# Tuning a nanobody against an ArsR-type helix-turn-helix protein

The surface this nanobody covers on its target, a bacterial HTH arsR-type domain-containing protein, is largely helical. An early helix presents arginines and a glutamate, while a later one mixes leucines with acidic residues and runs into a mostly hydrophobic loop. All structures and outcomes here are computed, and none has been checked by experiment.

Target sequence: MNSIFKALADPTRRKVLELLRERPMTAGELADRFPVSRPTMSAHFAVLKEADLIDSLKIGTTITYQLKLTVLEDALLGFARLFSPTAEEPATPRTDPTPPQEGTTK

Starting nanobody: QVQLVESGGGLVQPGGSLRLSCVASGFDDEGVFLDAMGWFRQAPGKEREGLSRIPLNRDGRTSYSDSVKGRFTISRDNAKNTVYLQMNSLKPEDTAVYYCARLTFTLSSLEFSYYWGQGTQVTVSS

Structure prediction before any mutation:
Amino acid sequence: MNSIFKALADPTRRKVLELLRERPMTAGELADRFPVSRPTMSAHFAVLKEADLIDSLKIGTTITYQLKLTVLEDALLGFARLFSPTAEEPATPRTDPTPPQEGTTK
Amino acid sequence: QVQLVESGGGLVQPGGSLRLSCVASGFDDEGVFLDAMGWFRQAPGKEREGLSRIPLNRDGRTSYSDSVKGRFTISRDNAKNTVYLQMNSLKPEDTAVYYCARLTFTLSSLEFSYYWGQGTQVTVSS
Repeated sequence: MNSIFKALADPTRRKVLELLRERPMTAGELADRFPVSRPTMSAHFAVLKEADLIDSLKIGTTITYQLKLTVLEDALLGFARLFSPTAEEPATPRTDPTPPQEGTTK
Repeated sequence: QVQLVESGGGLVQPGGSLRLSCVASGFDDEGVFLDAMGWFRQAPGKEREGLSRIPLNRDGRTSYSDSVKGRFTISRDNAKNTVYLQMNSLKPEDTAVYYCARLTFTLSSLEFSYYWGQGTQVTVSS
């Protein structure tokens, strides 16, 4: 739980997860998408792996990462107010004037 | 733009069954990382109660509140953008307004968005 929160706090790591939702990608492919050093990207991959949000697969000499979507989905649903044990309503006051459809963030 | 429209409510005898439908329209999947739908109900003078949820990820798990587990079944038809609640063995205490809800999450901004239908009345005759 805490490691997943830490993993999601950084926008580069969030973008990595978004890219991996589309398809598995190599470490090189991912690093090429960001204006940061290779060691910095490797540190990001390590944080994501520690949080159990990605897996690595070695294909020849290349490391390919893939998203563990179900792990991430379960964690996010645990944060959602709609399904939270403490949520008596969405965080927004329900007496607001937009009852048919509205958003609540966080 | 987004809409959730419930249907299938009505009057039913104790022990009877109803199937509620919730049709979602106007949703744009761009940027949405997680998408889930659920059913809630609210009886007069009571707090709104979560009943069931279904993630749009096919490997996601459905869940049910203890008050309806075994009697109610949530399901979906992605081709029709529709979520169902099959309600069996209905009891007078199931009388309430039933609401469909949708949760979306945008990972880039860490934002949850909640959407609610207008509600449909279910009355189990005394």

Numbering is sequential along each chain, not by an antibody scheme, and every change is in the binder. Initially, CDR1 spans both helices, CDR2 sits by target E73, D74 and L77, and CDR3 stretches from target R14 to the loop around target A80.

## The CDR3 contacts and the CDR2 edge

L107W+L110F+Y114S, all in CDR3, reduces predicted binding. In the start, both leucines rest against target R14, and binder Y114 hydrogen-bonds to the backbone of target R81. Two bulkier side chains and a shortened one could disturb either end of this contact, but the variant has no reliable pose to tell us. The start stays.

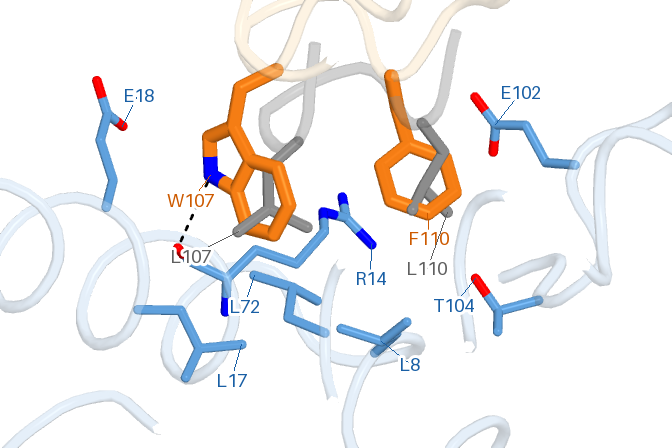
L107W and L110F near target R14, L17 and E18, with old side chains gray, new ones orange and target residues blue. Each close-up shows one of several predicted models, with close polar atoms joined by dashes; the discussion ignores those that don't recur across predictions.

R58S, in CDR2, comes out ahead in the prediction. The arginine has no stable target contact, whereas serine hydrogen-bonds to target E73. As the pose shifts, binder N57 switches its hydrogen bonding from target E73 to R21, and framework F40 reaches target F83. A small polar residue probably fits this edge more easily. R58S is carried forward.

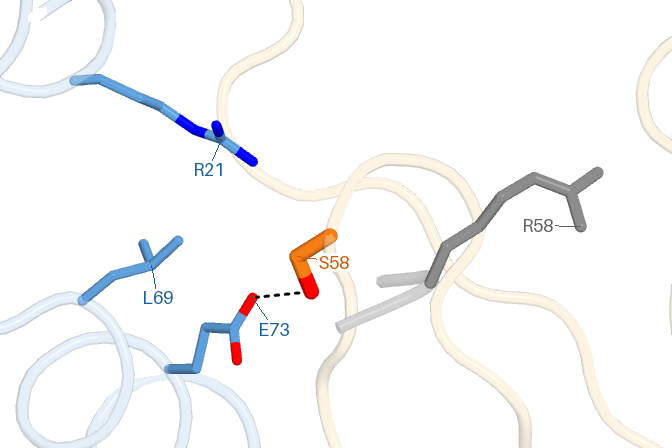
R58S beside target R21, L69 and E73.

Adding L110D+Y114L brings a large predicted loss. Beforehand, binder L110 lies against target R14, and Y114 against target A80 and L82. Aspartate might seem a natural partner for arginine, but it gives up nonpolar packing, while leucine lacks tyrosine's ring and hydroxyl. With no trustworthy pose, neither change can be singled out.

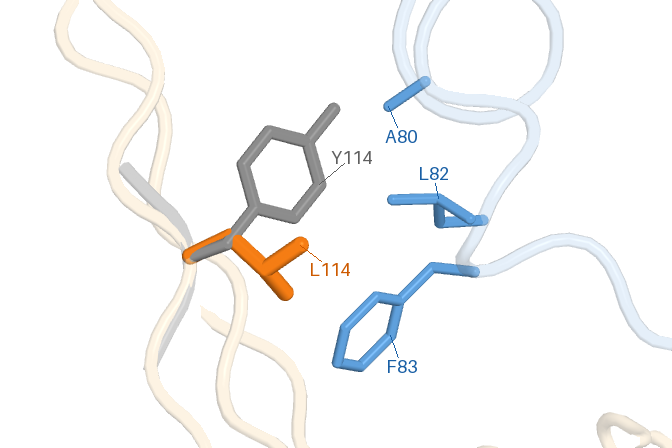
Y114L laid onto the earlier design's pose, near target A80, L82 and F83.

## CDR1 and its neighbors across the helices

L34Y is predicted to bind more weakly than the best design so far. Leucine touches target E73 and L77, and tyrosine keeps both and adds L76 in a shifted pose. The extra contact does not pay, perhaps because making room for the ring compromises the fit.

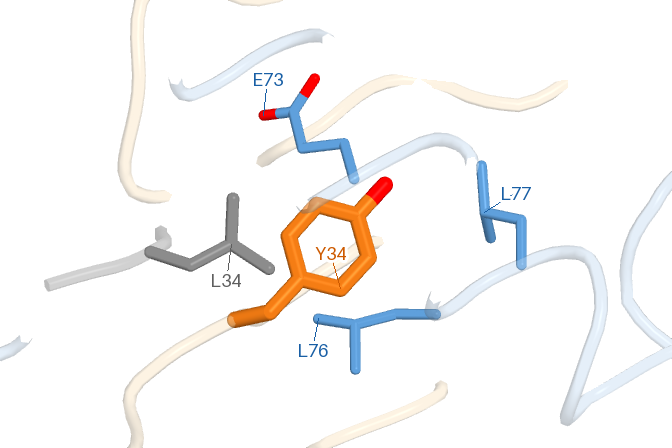
L34Y against target E73, L76 and L77.

With F33Y+R53I+Y114I, predicted binding is essentially unchanged. Binder Y33 gains a hydrogen bond to the backbone of target L17 but leaves L69. In CDR2, I53 keeps target L77 and trades F83 for R81, while binder I114 moves from target A80 and L82 to P85. Gains and losses may cancel, and none of these changes is kept.

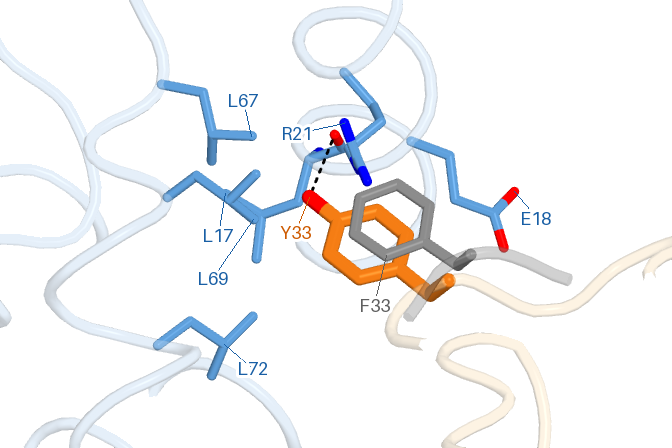
F33Y near target L17, E18, R21 and L72, with the old binder laid onto the new pose.

L34Y+R61N comes out behind. The tyrosine contacts target E73 and L76 instead of leucine's E73 and L77. In CDR2, R61's salt bridge to target D74 disappears, and the shorter, neutral asparagine finds no lasting partner. Since L34Y is unfavorable alone, the cost of losing that bridge is unclear.

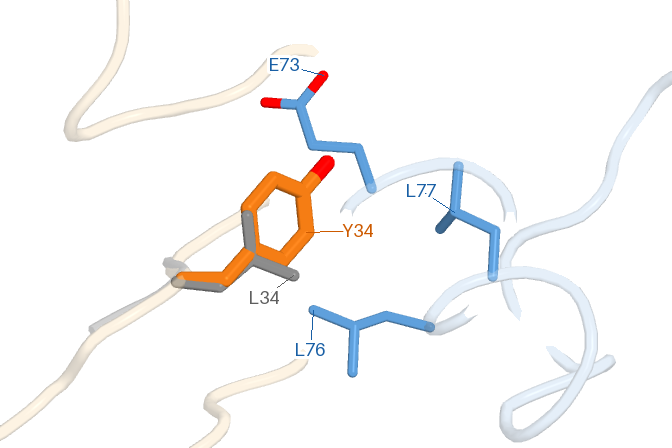
L34Y near target E73, L76 and L77, with the old binder laid onto the new pose.

F33M is computed to be unfavorable. Phenylalanine spans target E18, R21, L69 and L72, and its backbone hydrogen-bonds to R21. Methionine keeps much of the packing, exchanging target L69 for L17, but loses that bond. The bonds from binder N57 to target R21 and binder S108 to target R14 also go, suggesting that the rigid ring helps seat the other loops.

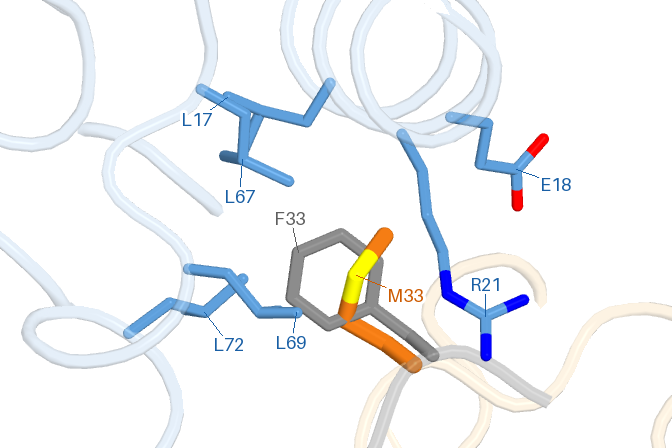
F33M among target L17, E18, R21 and L72, with the old binder laid onto the new pose.

F33P gives a predicted loss too. Of phenylalanine's partners, proline retains only target L72, and the same hydrogen bonds from binder N57 and S108 vanish. Its small, backbone-constraining ring probably cannot bridge the two helices, so F33 stays.

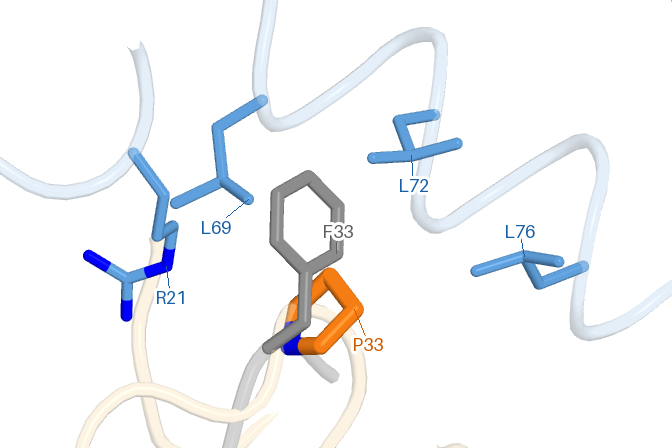
F33P near target R21, L69 and L72, with the old binder laid onto the new pose.

## The target's R14 helix and F83 loop

For A101W+L107E+Y114F, predicted binding is sharply reduced. In the best design so far, these CDR3 positions meet target F83, R14 and E18, and A80 and L82, respectively. Tryptophan may crowd target F83, and glutamate may be repelled by target E18. Both ideas are conjecture, because the variant cannot be placed with confidence.

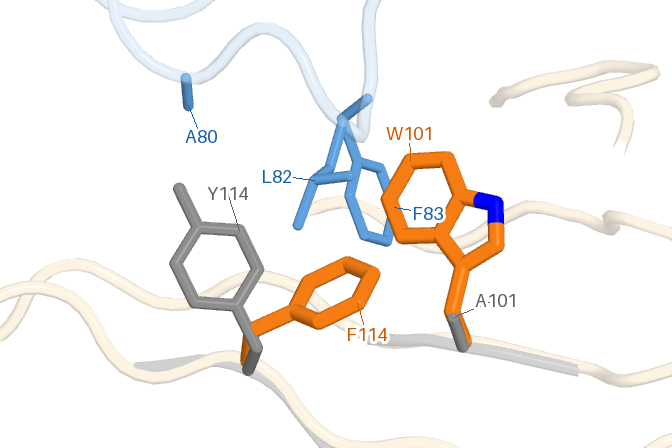
Y114F and A101W laid onto the earlier design's pose, by target A80, L82 and F83.

A36F+L107I is predicted to bind more tightly. In CDR1, alanine only grazes target F83, whereas phenylalanine covers E73, L77 and F83. Isoleucine preserves leucine's backbone bond to target R14 and extends its packing from R14 and E18 to L17. The added nonpolar contact plausibly outweighs losses that include binder R61's salt bridge, though either change could be responsible. Both are carried forward with R58S.

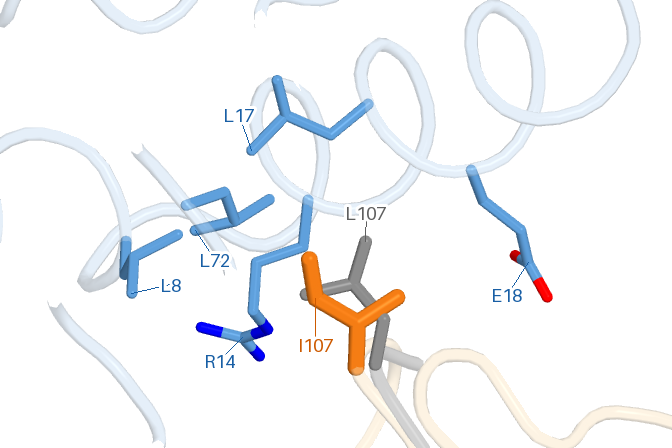
L107I by target R14, L17 and E18, with the old binder laid onto the new pose.

On this new background, F33W falls behind in the prediction. Tryptophan keeps phenylalanine's contacts with target L17, E18, R21 and L72 and adds L67, while binder R61 regains its bridge to target D74. The contacts do not explain the loss.

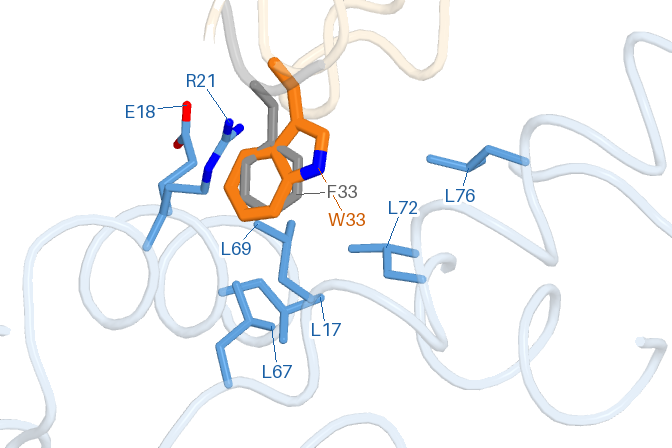
F33W among target L17, E18, R21, L67 and L72.

P55L+T106I+I107L is computed to be unfavorable. In CDR2, proline has no consistent contact and leucine merely brushes target E73. Binder position 106 stays off the target with either residue, and 107 keeps the same partners. Binder S58 loses its hydrogen bond to target E73, which may contribute, although binder R61 gains a salt bridge there. The set is dropped.

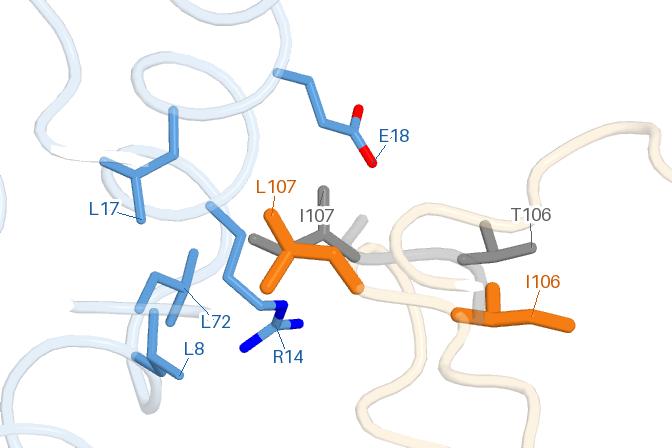
I107L and T106I, with target R14, L17 and E18.

G38S, in CDR1, leaves predicted binding about level. Glycine makes glancing contact with target F83, and serine has no persistent partner. Binder F36 and F40 both come away from target F83, while binder R61 recovers its bridge to target D74, possibly in compensation. Glycine is retained.

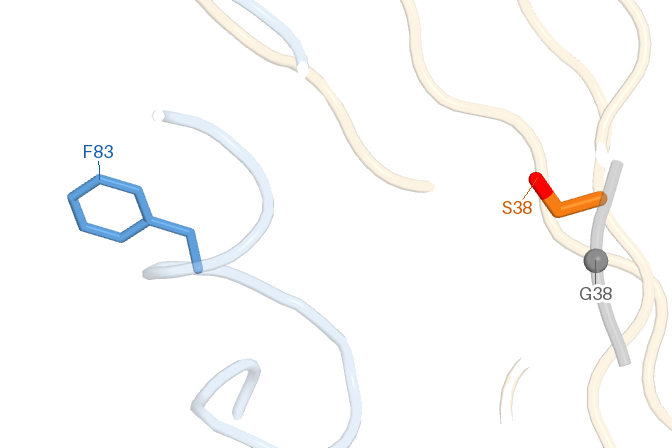
G38S near target F83.

## Around target E73 and L77

F36A+P55L+T106I produces a large predicted gain. Alanine keeps target F83 but vacates E73 and L77, and binder L55 now lies against both, where proline had no hold. Binder I106 still makes no steady contact. Elsewhere, binder F33 gains target L76, binder L34 regains target L77, and binder R61 pairs with target E73. This becomes the best design so far.

P55L and T106I were also in a losing design, alongside F36 and L107. One reasonable reading is that binder F36 and L55 compete for the same patch, so leucine settles in only once the ring is gone. No single change is isolated, however.

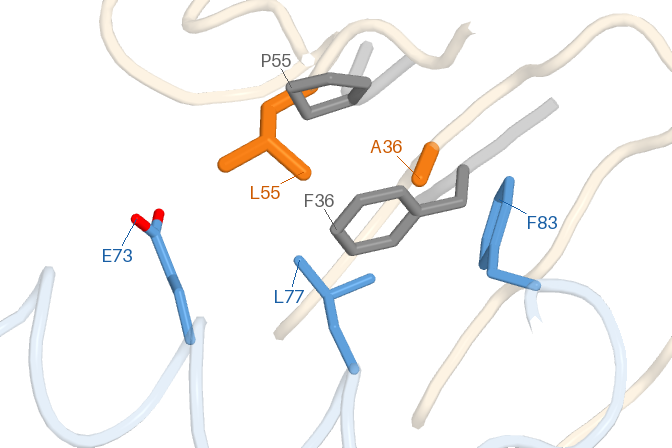
F36A and P55L beside target E73, L77 and F83.

A36V+I107L makes little difference to the prediction. Valine touches target F83 as alanine does, and leucine matches isoleucine's contacts with target R14, L17 and E18. These conservative aliphatic swaps appear tolerated together, but they are not adopted.

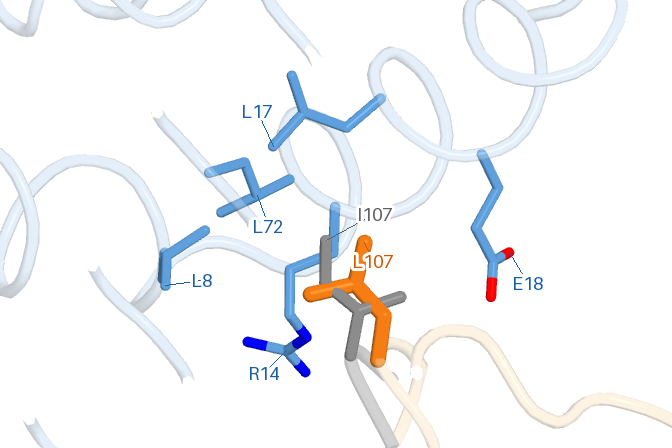
I107L against target R14, L17 and E18.

F33L+L34F+Y115W is predicted to bind far more weakly. Leucine at 33 keeps target R21 and L72 but loses L76 and the backbone bond to R21. Binder F34 has the same partners as the leucine it replaces, and CDR3 position 115 stays unengaged. Earlier single changes make the CDR1 pair the likelier cause, without proving it.

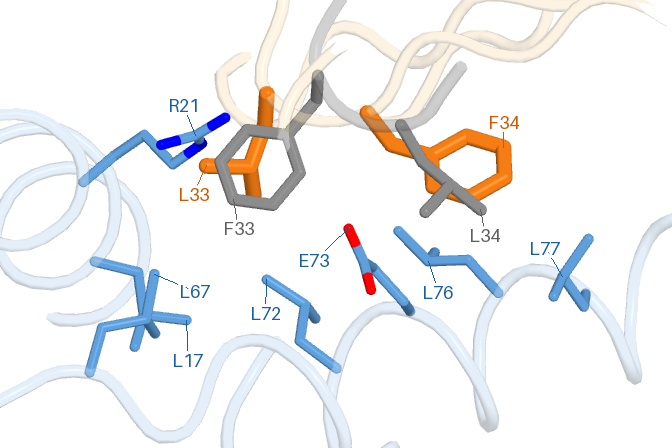
F33L and L34F near target R21, L72, E73, L76 and L77.

L55V+S58R+L103Y comes out far behind. The shorter valine loses target L77 and scarcely reaches E73. Arginine replaces serine's hydrogen bond to target E73 with a salt bridge, but brings its positive charge close to target R21. In CDR3, tyrosine keeps target L82 while exchanging A80 and F83 for L77. Poorer packing and charge repulsion could both contribute.

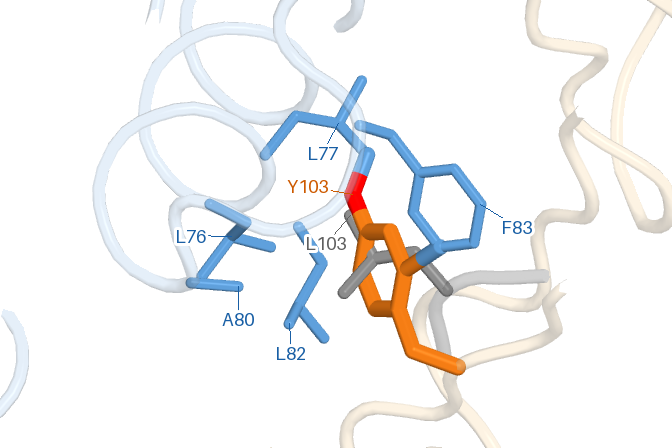
L103Y among target L77, A80, L82 and F83.

With A36I+S58R+I107L, predicted binding is greatly reduced. Isoleucine at 36 adds target L77 to alanine's F83 contact, and binder L34 and L55 both lose L77, which fits the idea of competition for space. Binder R58 again forms a salt bridge to target E73, and position 107 keeps its partners. Serine has already beaten arginine in isolation, so that reversal is also suspect.

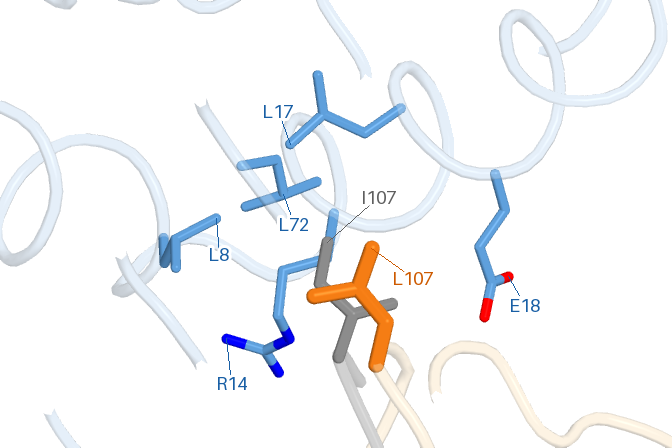
I107L alongside target R14, L17 and E18.

## The interface as a whole

The best design overall is P55L+R58S+T106I+L107I, predicted to bind far more tightly than the start.

Final sequence: QVQLVESGGGLVQPGGSLRLSCVASGFDDEGVFLDAMGWFRQAPGKEREGLSRILLNSDGRTSYSDSVKGRFTISRDNAKNTVYLQMNSLKPEDTAVYYCARLTFIISSLEFSYYWGQGTQVTVSS

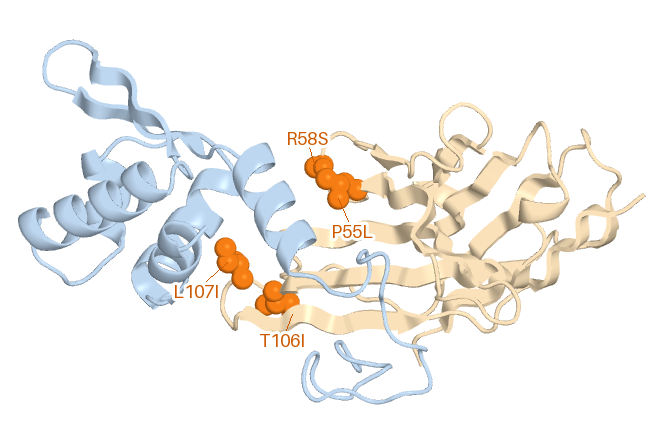
The final complex, with the target pale blue, the binder pale orange and side chains that differ from the start as orange spheres.

The predictions favor a closely fitted hydrophobic center with polar contacts at its edge. In CDR1, that means phenylalanine at 33, bridging target R21, L72 and L76, and leucine at 34. Methionine, proline and tryptophan each do worse at 33, as does tyrosine at 34. Around target E73 and L77, the favored combination is leucine at binder 55 with a small residue, alanine or valine, at 36. Binder S58 and R61 serve the target's acidic E73 and D74, while the backbone of binder N57 holds target R21.

In CDR3, the predictions favor isoleucine or leucine at 107 and leucine at 110 against the target's R14 helix. Binder L103, F112 and Y114, helped by framework F40 and W116, cover target F79 through F83. These preferences are less certain, since they rest on combined changes or on contacts alone.

The designs that fall behind suggest avoiding acidic residues at binder 107 and 110, arginine at 58, and bulky side chains at both 36 and 55. On this surface, an extra contact or salt bridge often fails to improve predicted binding, so judge each change by what its neighbors lose as well.